The target was a SinR family protein from Acinetobacter, or possibly one domain of it. Its site consisted of a beta strand, the helix that follows it and a few flanking loop residues. All structures and binding effects described here were computed, and none was measured.

Target sequence: MAVYSISYDLYKEGQSYEALIKELKSFDSWCHLMKSYWLISTPKSADEIYEKLNKHLDKNDHVLVLQASKDFRGWLSLKGCDWIQEHI

Starting design, a minibinder of 93 residues: GRYLEREVRKAFGPIKSPTERNGVLNLLVEVEGFLLKIRVELDPRTGEAIPSSAILIVRRLEDDEDAPAPIVSGVKSVADLIAEASQIIRDNQ

Structure prediction before any mutation:
């Protein structure tokens, strides 16, 4: 199991947003930290995660899947802090 | 983690409900109206805390789950972990 951060920037076509959110919530554990920034916990690679998300995206959309490191500092809701402490 | 636990008790007082499972030690400490939540991995050879694995949350006891709190990782030593927690408490008095 590893934790990945997922950042995205979606253009105006709102249908892909709902499908993307559904896909993000399908991972083993997830945390929606900010508007367009999620953490997920999964045994999958970044490439496998990307392939699952990319099915719902247009050419104009941007997405980055990056493995979280253990070097971080934050100011977040307690719920988000607890999720990070448990999974990272 | 006997060393970490001793130093935490020395600095902040009693540890509430320490748990150790699968090589991970979780400590809860109430001090000066704050709750310290400390998670560390233990070195399987020595049983001592690996400081670079530490994750520290410092929250006010009265805050709900939506309230913001600092989360800190990757300290160089147990002494640095304690210093960081102490500084956060002091800054938020």

The target strand ran from Phe72 to Ser77, and the helix presented Leu78, Lys79, Cys81, Asp82, Ile84 and Gln85. In the starting model, the binder's fifth strand paired with the target strand, while its third and fourth strands reached toward the helix. Each step was made on the running best and compared with it.

Step 1 was Ala67Leu, in the binder loop leading into the fifth strand, where the alanine's backbone hydrogen-bonded to that of target Leu78. The variant was expected to be a weaker binder, and the starting design remained the running best. The leucine only grazed target Leu76, Ser77 and Leu78, and the backbone bond was gone, as was the one from binder Glu65 to target Lys79. The bulkier side chain probably displaced the loop from the start of the helix.

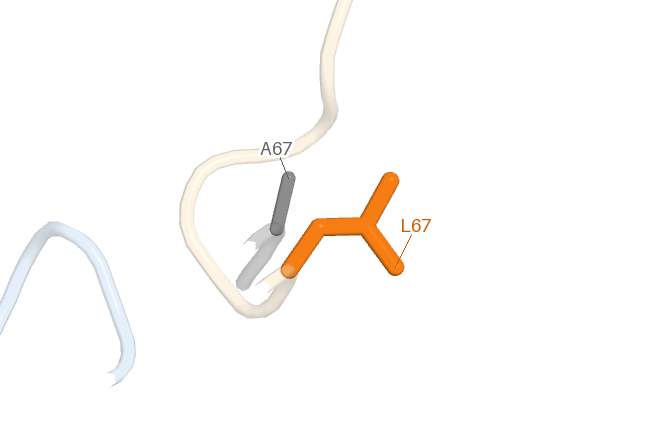
Ala67Leu, with the old side chain gray and the new one orange; target residues, blue in close-ups, are too distant to be drawn here. In every panel, a dashed line is a polar contact in that particular model; a bond that most other predictions lack is treated as absent in the text.

Step 2, Ser73Glu, lay at the far end of the fifth strand. The serine hydrogen-bonded to the backbone of target Lys70 and Phe72, rested against Phe72 and paired with it backbone to backbone. Predicted binding was about the same, and the change was not kept. Glutamate preserved the pairing, leaned on target Lys70 and Phe72 and bonded to the backbone of Asp71, apparently an even exchange.

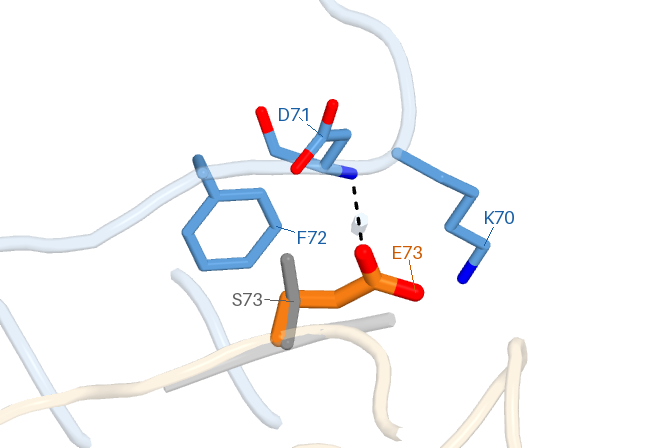
Ser73Glu beside target Lys70, Asp71 and Phe72.

Step 3 combined Arg39Met + Glu41Gln + Asp66Gly. On the binder's third strand, Arg39 lay against target Gln85 and bonded to its backbone, and Glu41 formed a salt bridge with target Lys70; in the loop, Asp66 merely brushed target Ser77. A much weaker binder was expected, and the set was dropped. Methionine still touched Gln85 but lacked the hydrogen bond, glutamine hardly reached Lys70, and binder Glu65 no longer rested on target Lys79. The lost polar links were a plausible cause, though no change was isolated.

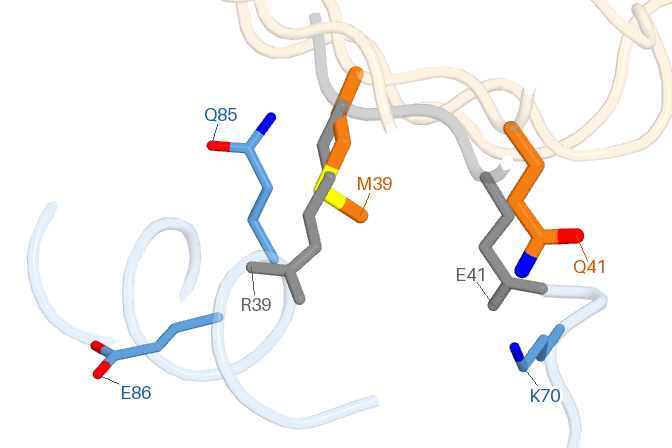
Arg39Met and Glu41Gln with target Lys70, Gln85 and Glu86.

Step 4 reversed a charge with Glu65Arg. This loop glutamate lay against target Lys79 and made backbone hydrogen bonds with Leu78 and Lys79. The variant was expected to bind about as well as the running best, which stayed in place. Arginine made the same contacts, suggesting that the position worked mainly through its backbone.

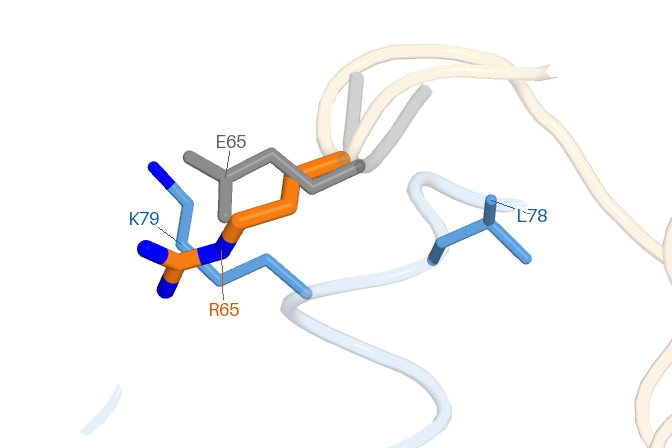
Glu65Arg next to target Leu78 and Lys79.

In step 5, Ile55Val shortened a fourth-strand residue that sat against target Phe72 and Gln85 and bonded to Gln85 through its backbone. No real difference in binding was predicted, and isoleucine stayed. Valine retained all these contacts, so a slightly smaller branched hydrocarbon seemed sufficient.

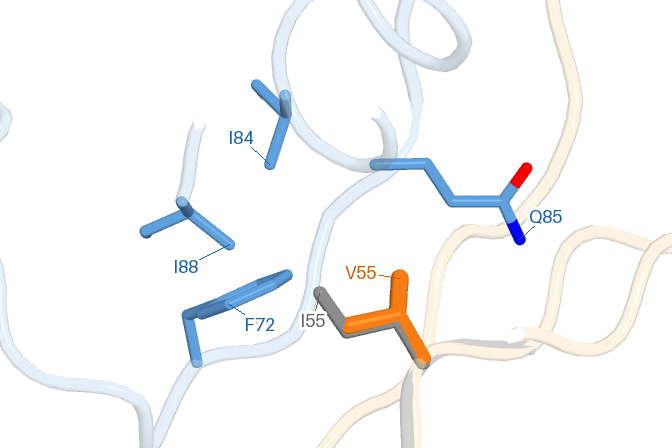
Ile55Val among target Phe72, Ile84, Gln85 and Ile88.

Step 6 was Ile55Gln + Val72Thr + Gly74Tyr. Binder Ile55 touched target Phe72 and Gln85, fifth-strand Val72 lay against target Arg73, and Gly74, in the binder's next loop, skimmed target Lys70. This design was expected to be a far weaker binder and was discarded. It could not be placed reliably on the target, leaving its contacts unknown. Polar groups at formerly hydrophobic positions, or a large ring in place of glycine, could each have contributed.

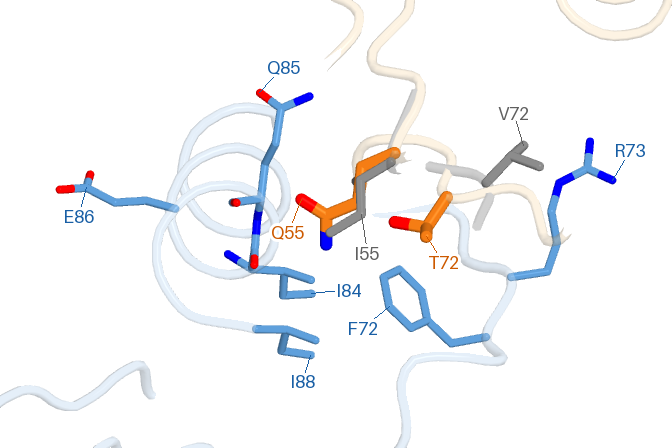
Ile55Gln and Val72Thr, laid onto the earlier design's pose, near target Phe72, Arg73, Ile84 and Gln85.

Step 7, Ile57Leu, altered a fourth-strand side chain that fitted against Cys81 and Gln85 of the target helix. The result was expected to be a weaker binder and was set aside. Leucine kept the contact with Cys81 but lost that with Gln85. Since the two isomers differ in where they branch, shape probably mattered here beyond hydrophobicity.

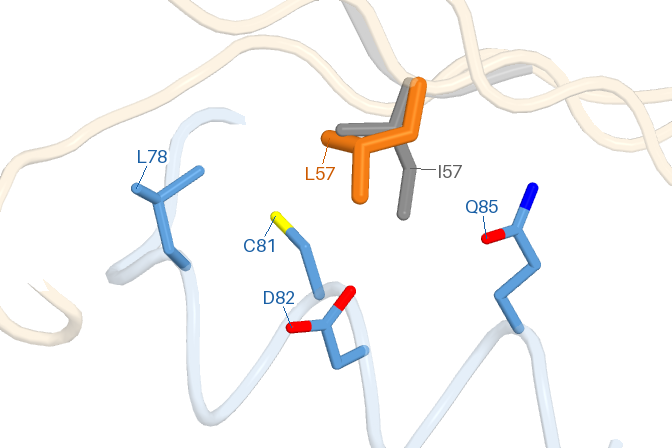
Ile57Leu facing target Leu78, Cys81, Asp82 and Gln85.

Step 8 placed Glu84Trp in the binder's second helix, where glutamate formed a salt bridge with target Arg73. Expected binding was essentially unchanged, and the running best stood. Tryptophan lay against the arginine instead. Aromatic rings associate favorably with arginine side chains, which may have offset the loss of the charge pair.

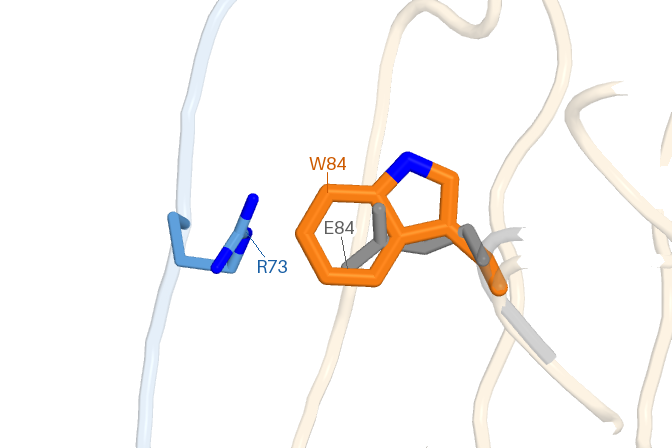
Glu84Trp with target Arg73.

Step 9 brought together Arg39Glu + Asp63Trp + Ala69Phe. Binder Arg39 bonded to the backbone of target Gln85, loop residue Asp63 lightly touched target Leu78, and fifth-strand Ala69 sat against Leu78 while pairing with the backbone of target Leu76. The variant was rejected, as it was expected to be a much weaker binder. No dependable arrangement of the complex emerged. Phenylalanine may have crowded the paired strands, and glutamate could not replace arginine as a hydrogen-bond donor, but the effects were inseparable.

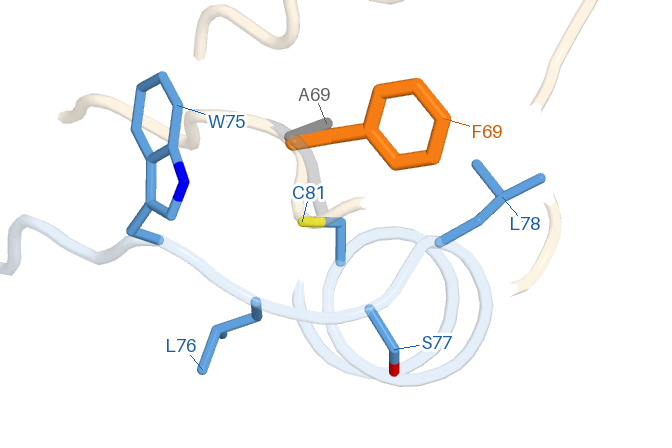
Ala69Phe with target Trp75, Leu76, Ser77, Leu78 and Cys81.

Step 10, Ile55Ala, cut the side chain touching target Phe72 and Gln85 down to a methyl group. A weaker binder was expected, so isoleucine was retained. The backbone bond to Gln85 survived, but the packing against both residues disappeared. Alanine was presumably too short to cover a surface that valine could still reach.

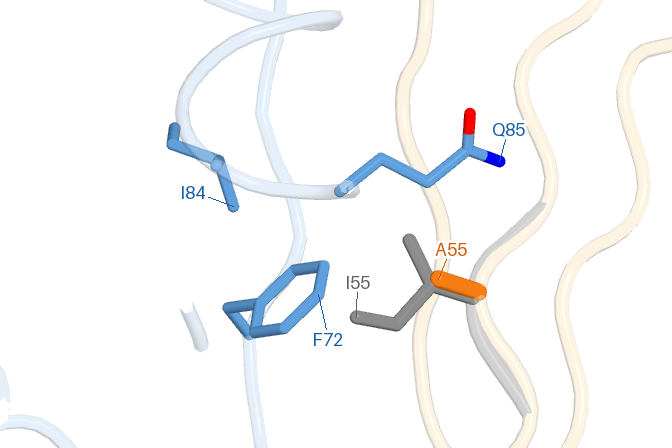
Ile55Ala near target Phe72, Ile84 and Gln85.

Step 11, Arg39Lys + Ile57Gly + Arg59Tyr, involved binder strand residues facing the target helix. Arg39 contacted target Gln85, Ile57 touched target Cys81 and Gln85, and Arg59 rested on target Leu78. The design was expected to be a weaker binder and went no further. Lysine reproduced the contacts of Arg39 and tyrosine reached both Leu78 and Cys81, but glycine scarcely met Gln85. Binder Ile55 gained contact with target Ile88 while losing its bond to Gln85, and binder Ala69 came away from Leu78. A gap at position 57 was a reasonable, though unproven, explanation.

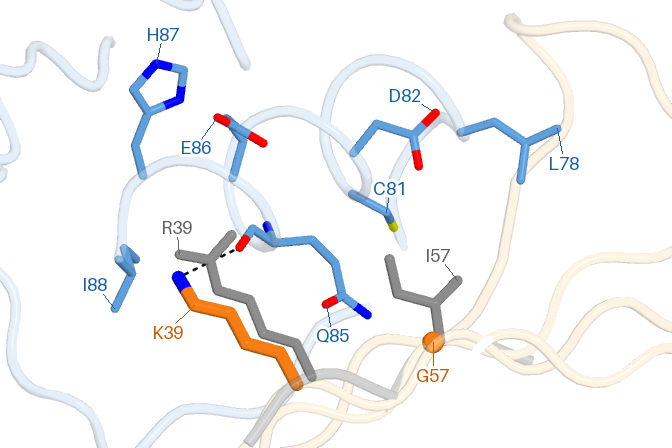
Arg39Lys and Ile57Gly with target residues including Leu78, Cys81, Gln85 and Ile88.

Step 12 was Glu41Arg + Ile57Leu + Ile88Tyr. Binder Glu41 paired with the charge of target Lys70, Ile57 met target Cys81 and Gln85, and Ile88, in the binder's second helix, just reached target Arg73. Expected to be a far weaker binder, the variant was abandoned. Its position on the target was uncertain. Ile57Leu alone had been less costly, so the other changes probably added to the loss, perhaps by setting a positive arginine near Lys70.

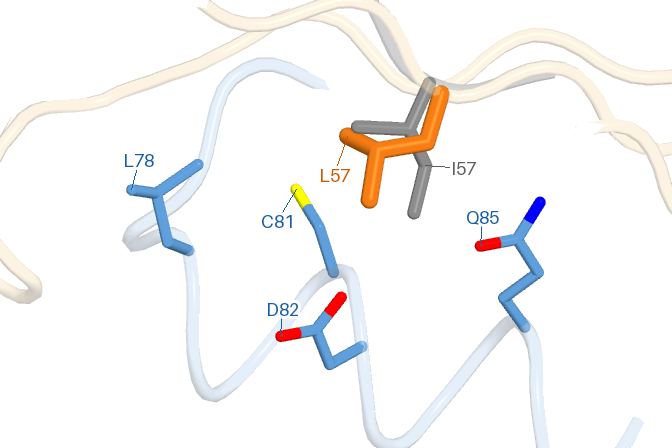
Ile57Leu alongside target Leu78, Cys81, Asp82 and Gln85.

Step 13, Ser73Asn, returned to the serine that bonded to the backbone of target Lys70 and Phe72. The variant was expected to be a weaker binder and was not adopted. Asparagine still bonded to Lys70 and touched Phe72, but its hydrogen bonding to Phe72 was lost, including the backbone pairing. Glutamate had kept that pairing without a predicted penalty, which suggested that the main chain was what counted.

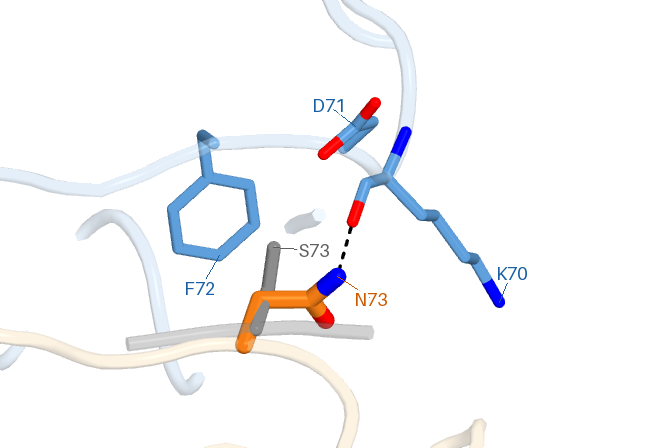
Ser73Asn beside target Lys70, Asp71 and Phe72.

In step 14, Pro68Leu replaced the proline at the start of the fifth strand, which rested on target Trp75. This design was expected to be a stronger binder and became the running best. Leucine kept the Trp75 contact and extended along target Leu76 and Ser77. The longer hydrophobic side chain probably covered the target strand more fully, and release from the proline ring may also have suited strand geometry.

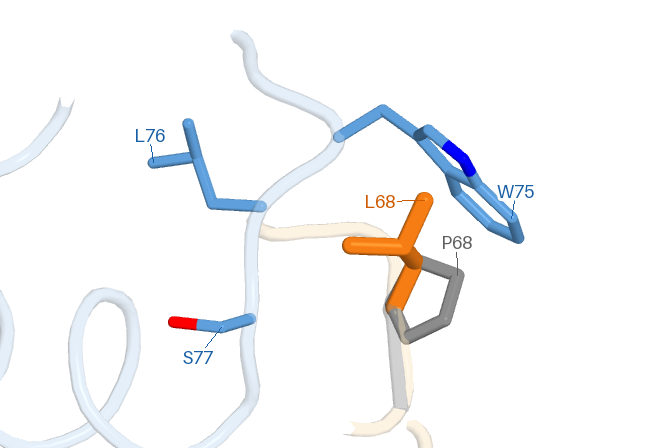
Pro68Leu with target Trp75, Leu76 and Ser77.

Step 15 applied Ile55Val to the new running best, in which the isoleucine still touched target Phe72 and Gln85. Predicted binding hardly moved, and the change was left out. Valine again held both contacts and the backbone bond to Gln85, implying that isoleucine's extra carbon added little.

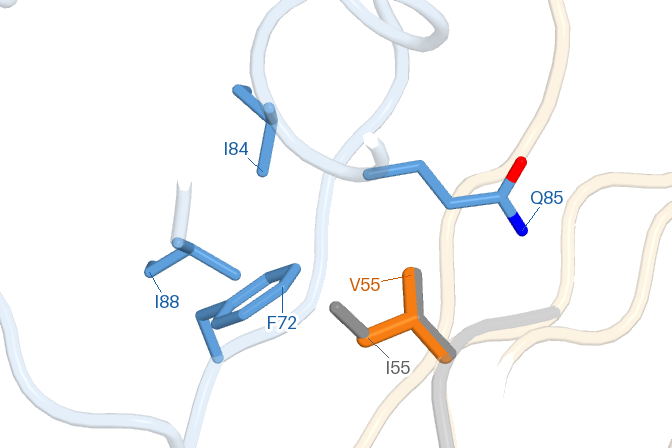
Ile55Val with target Phe72, Ile84, Gln85 and Ile88.

Step 16, Pro18Val, fell in a binder loop, at a residue with no persistent target contact. The variant was expected to be neither a stronger nor a weaker binder, and proline remained. Valine made no lasting contact either, as would fit a position outside the interface.

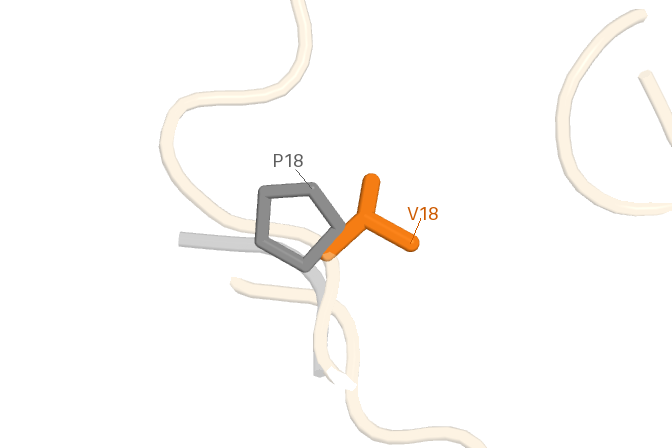
Pro18Val, with no target residue near enough to be drawn.

Step 17 combined Glu5Arg + Ile55Val + Glu65Asp. Glu5, in the binder's first helix, had no regular partner on the target; Ile55 touched target Phe72 and Gln85; and Glu65 bonded to the backbone of target Leu78 and Lys79. A binder of similar strength was expected, and the running best was unchanged. Arg5 stayed clear of the interface, and Val55 kept the existing contacts. Asp65 preserved the backbone bonds but no longer leaned on Lys79, and it sat near the like charge of target Asp82, apparently at little net cost.

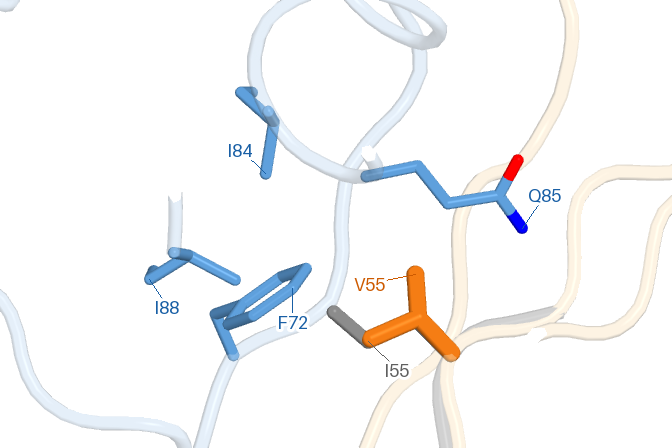
Ile55Val and the surrounding target Phe72, Ile84, Gln85 and Ile88.

Step 18 was Glu5Arg + Glu65Asp + Ser73Gly. As before, binder Glu5 lay outside the interface, Glu65 bonded to target Leu78 and Lys79, and Ser73 bonded to target Lys70 and Phe72. The combination was expected to be a stronger binder, and all three changes entered the running best. Arg5 and Asp65 behaved as in step 17. Gly73 kept the backbone pairing with Phe72 and added a bond from its backbone to target Arg73. Its neighbor, binder Gly74, now bonded to Arg73 and to the backbone of Lys70, while binder Ile55 reached target Ile88. Comparison with steps 15 and 17 pointed to Ser73Gly, although it was never tried alone. Glycine's flexibility probably let the end of the strand settle closer to the target.

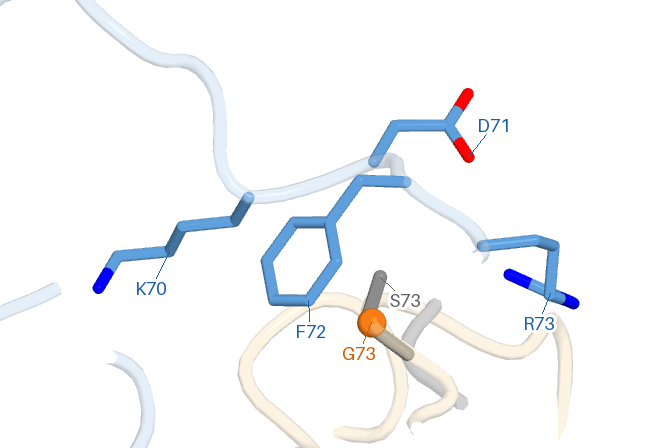
Ser73Gly with target Lys70, Asp71, Phe72 and Arg73.

Step 19 introduced Asp63Leu + Asp65Ser + Gly73Ser. Binder Asp63 grazed target Leu78, Asp65 made backbone bonds with target Leu78 and Lys79, and Gly73 bonded to target Phe72 and Arg73. A much weaker binder was expected, and the changes were discarded. The model gave no trustworthy placement, so contacts could not explain the result. Serine at position 73 had been compatible with earlier complexes, which suggested that the loop changes contributed, alone or together with it.

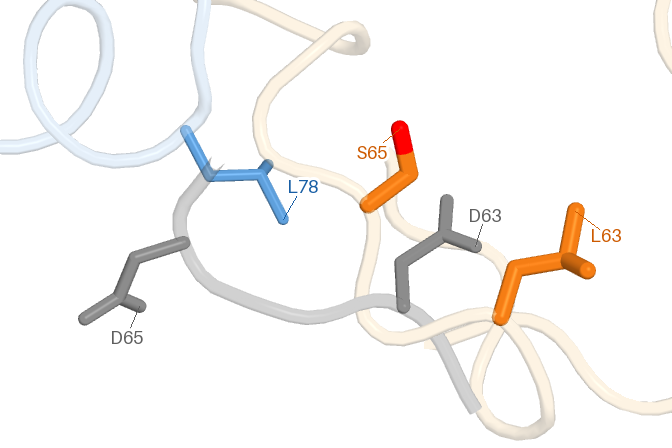
Asp65Ser and Asp63Leu near target Leu78.

The best design overall came from step 18. It carried Glu5Arg + Glu65Asp + Pro68Leu + Ser73Gly, had a confidently modelled interface and was expected to be a much stronger binder than the starting design.

Final sequence: GRYLRREVRKAFGPIKSPTERNGVLNLLVEVEGFLLKIRVELDPRTGEAIPSSAILIVRRLEDDDDALAPIVGGVKSVADLIAEASQIIRDNQ

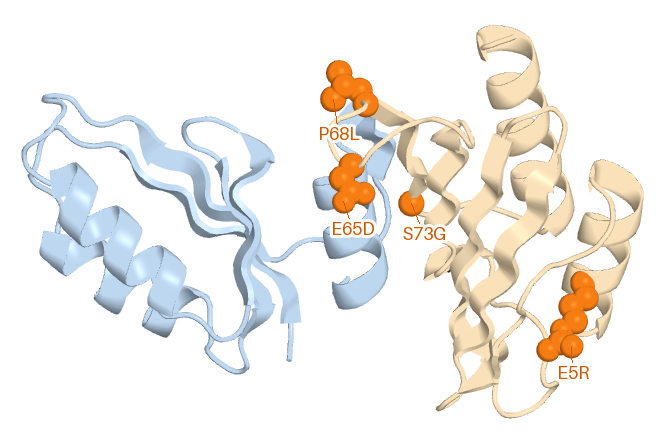
The whole final complex, with the target pale blue, the binder pale orange and the side chains that differ from the start as orange spheres.

The predictions favored a binder that paired its backbone with target Phe72, Gly74 and Leu76 and continued that hydrogen bonding to Lys70 at one end and Leu78 and Lys79 at the other. Along this stretch of the binder they preferred a small alanine at 67, a hydrophobic leucine at 68 against target Trp75 and, by inference, glycine at 73. Binder Ala69, Pro70, Ile71 and Val72 formed the middle of the interface, with Ile71 lodged among target Phe72, Gly74, Cys81 and Ile84, although none of the four was varied alone.

On the binder's fourth strand, the predictions favored beta-branched hydrophobic residues: isoleucine or valine at 55, and isoleucine at 57. Combined changes suggested, less firmly, keeping a hydrogen-bond donor at 39 for target Gln85 and an acid at 41 for target Lys70. Binder position 65 tolerated either charge, and 84 accepted glutamate or tryptophan beside target Arg73. The choices to avoid were leucine at 67 or 57, alanine at 55 and asparagine at 73, each of which cost either close packing or backbone hydrogen bonding and was expected to give a weaker binder.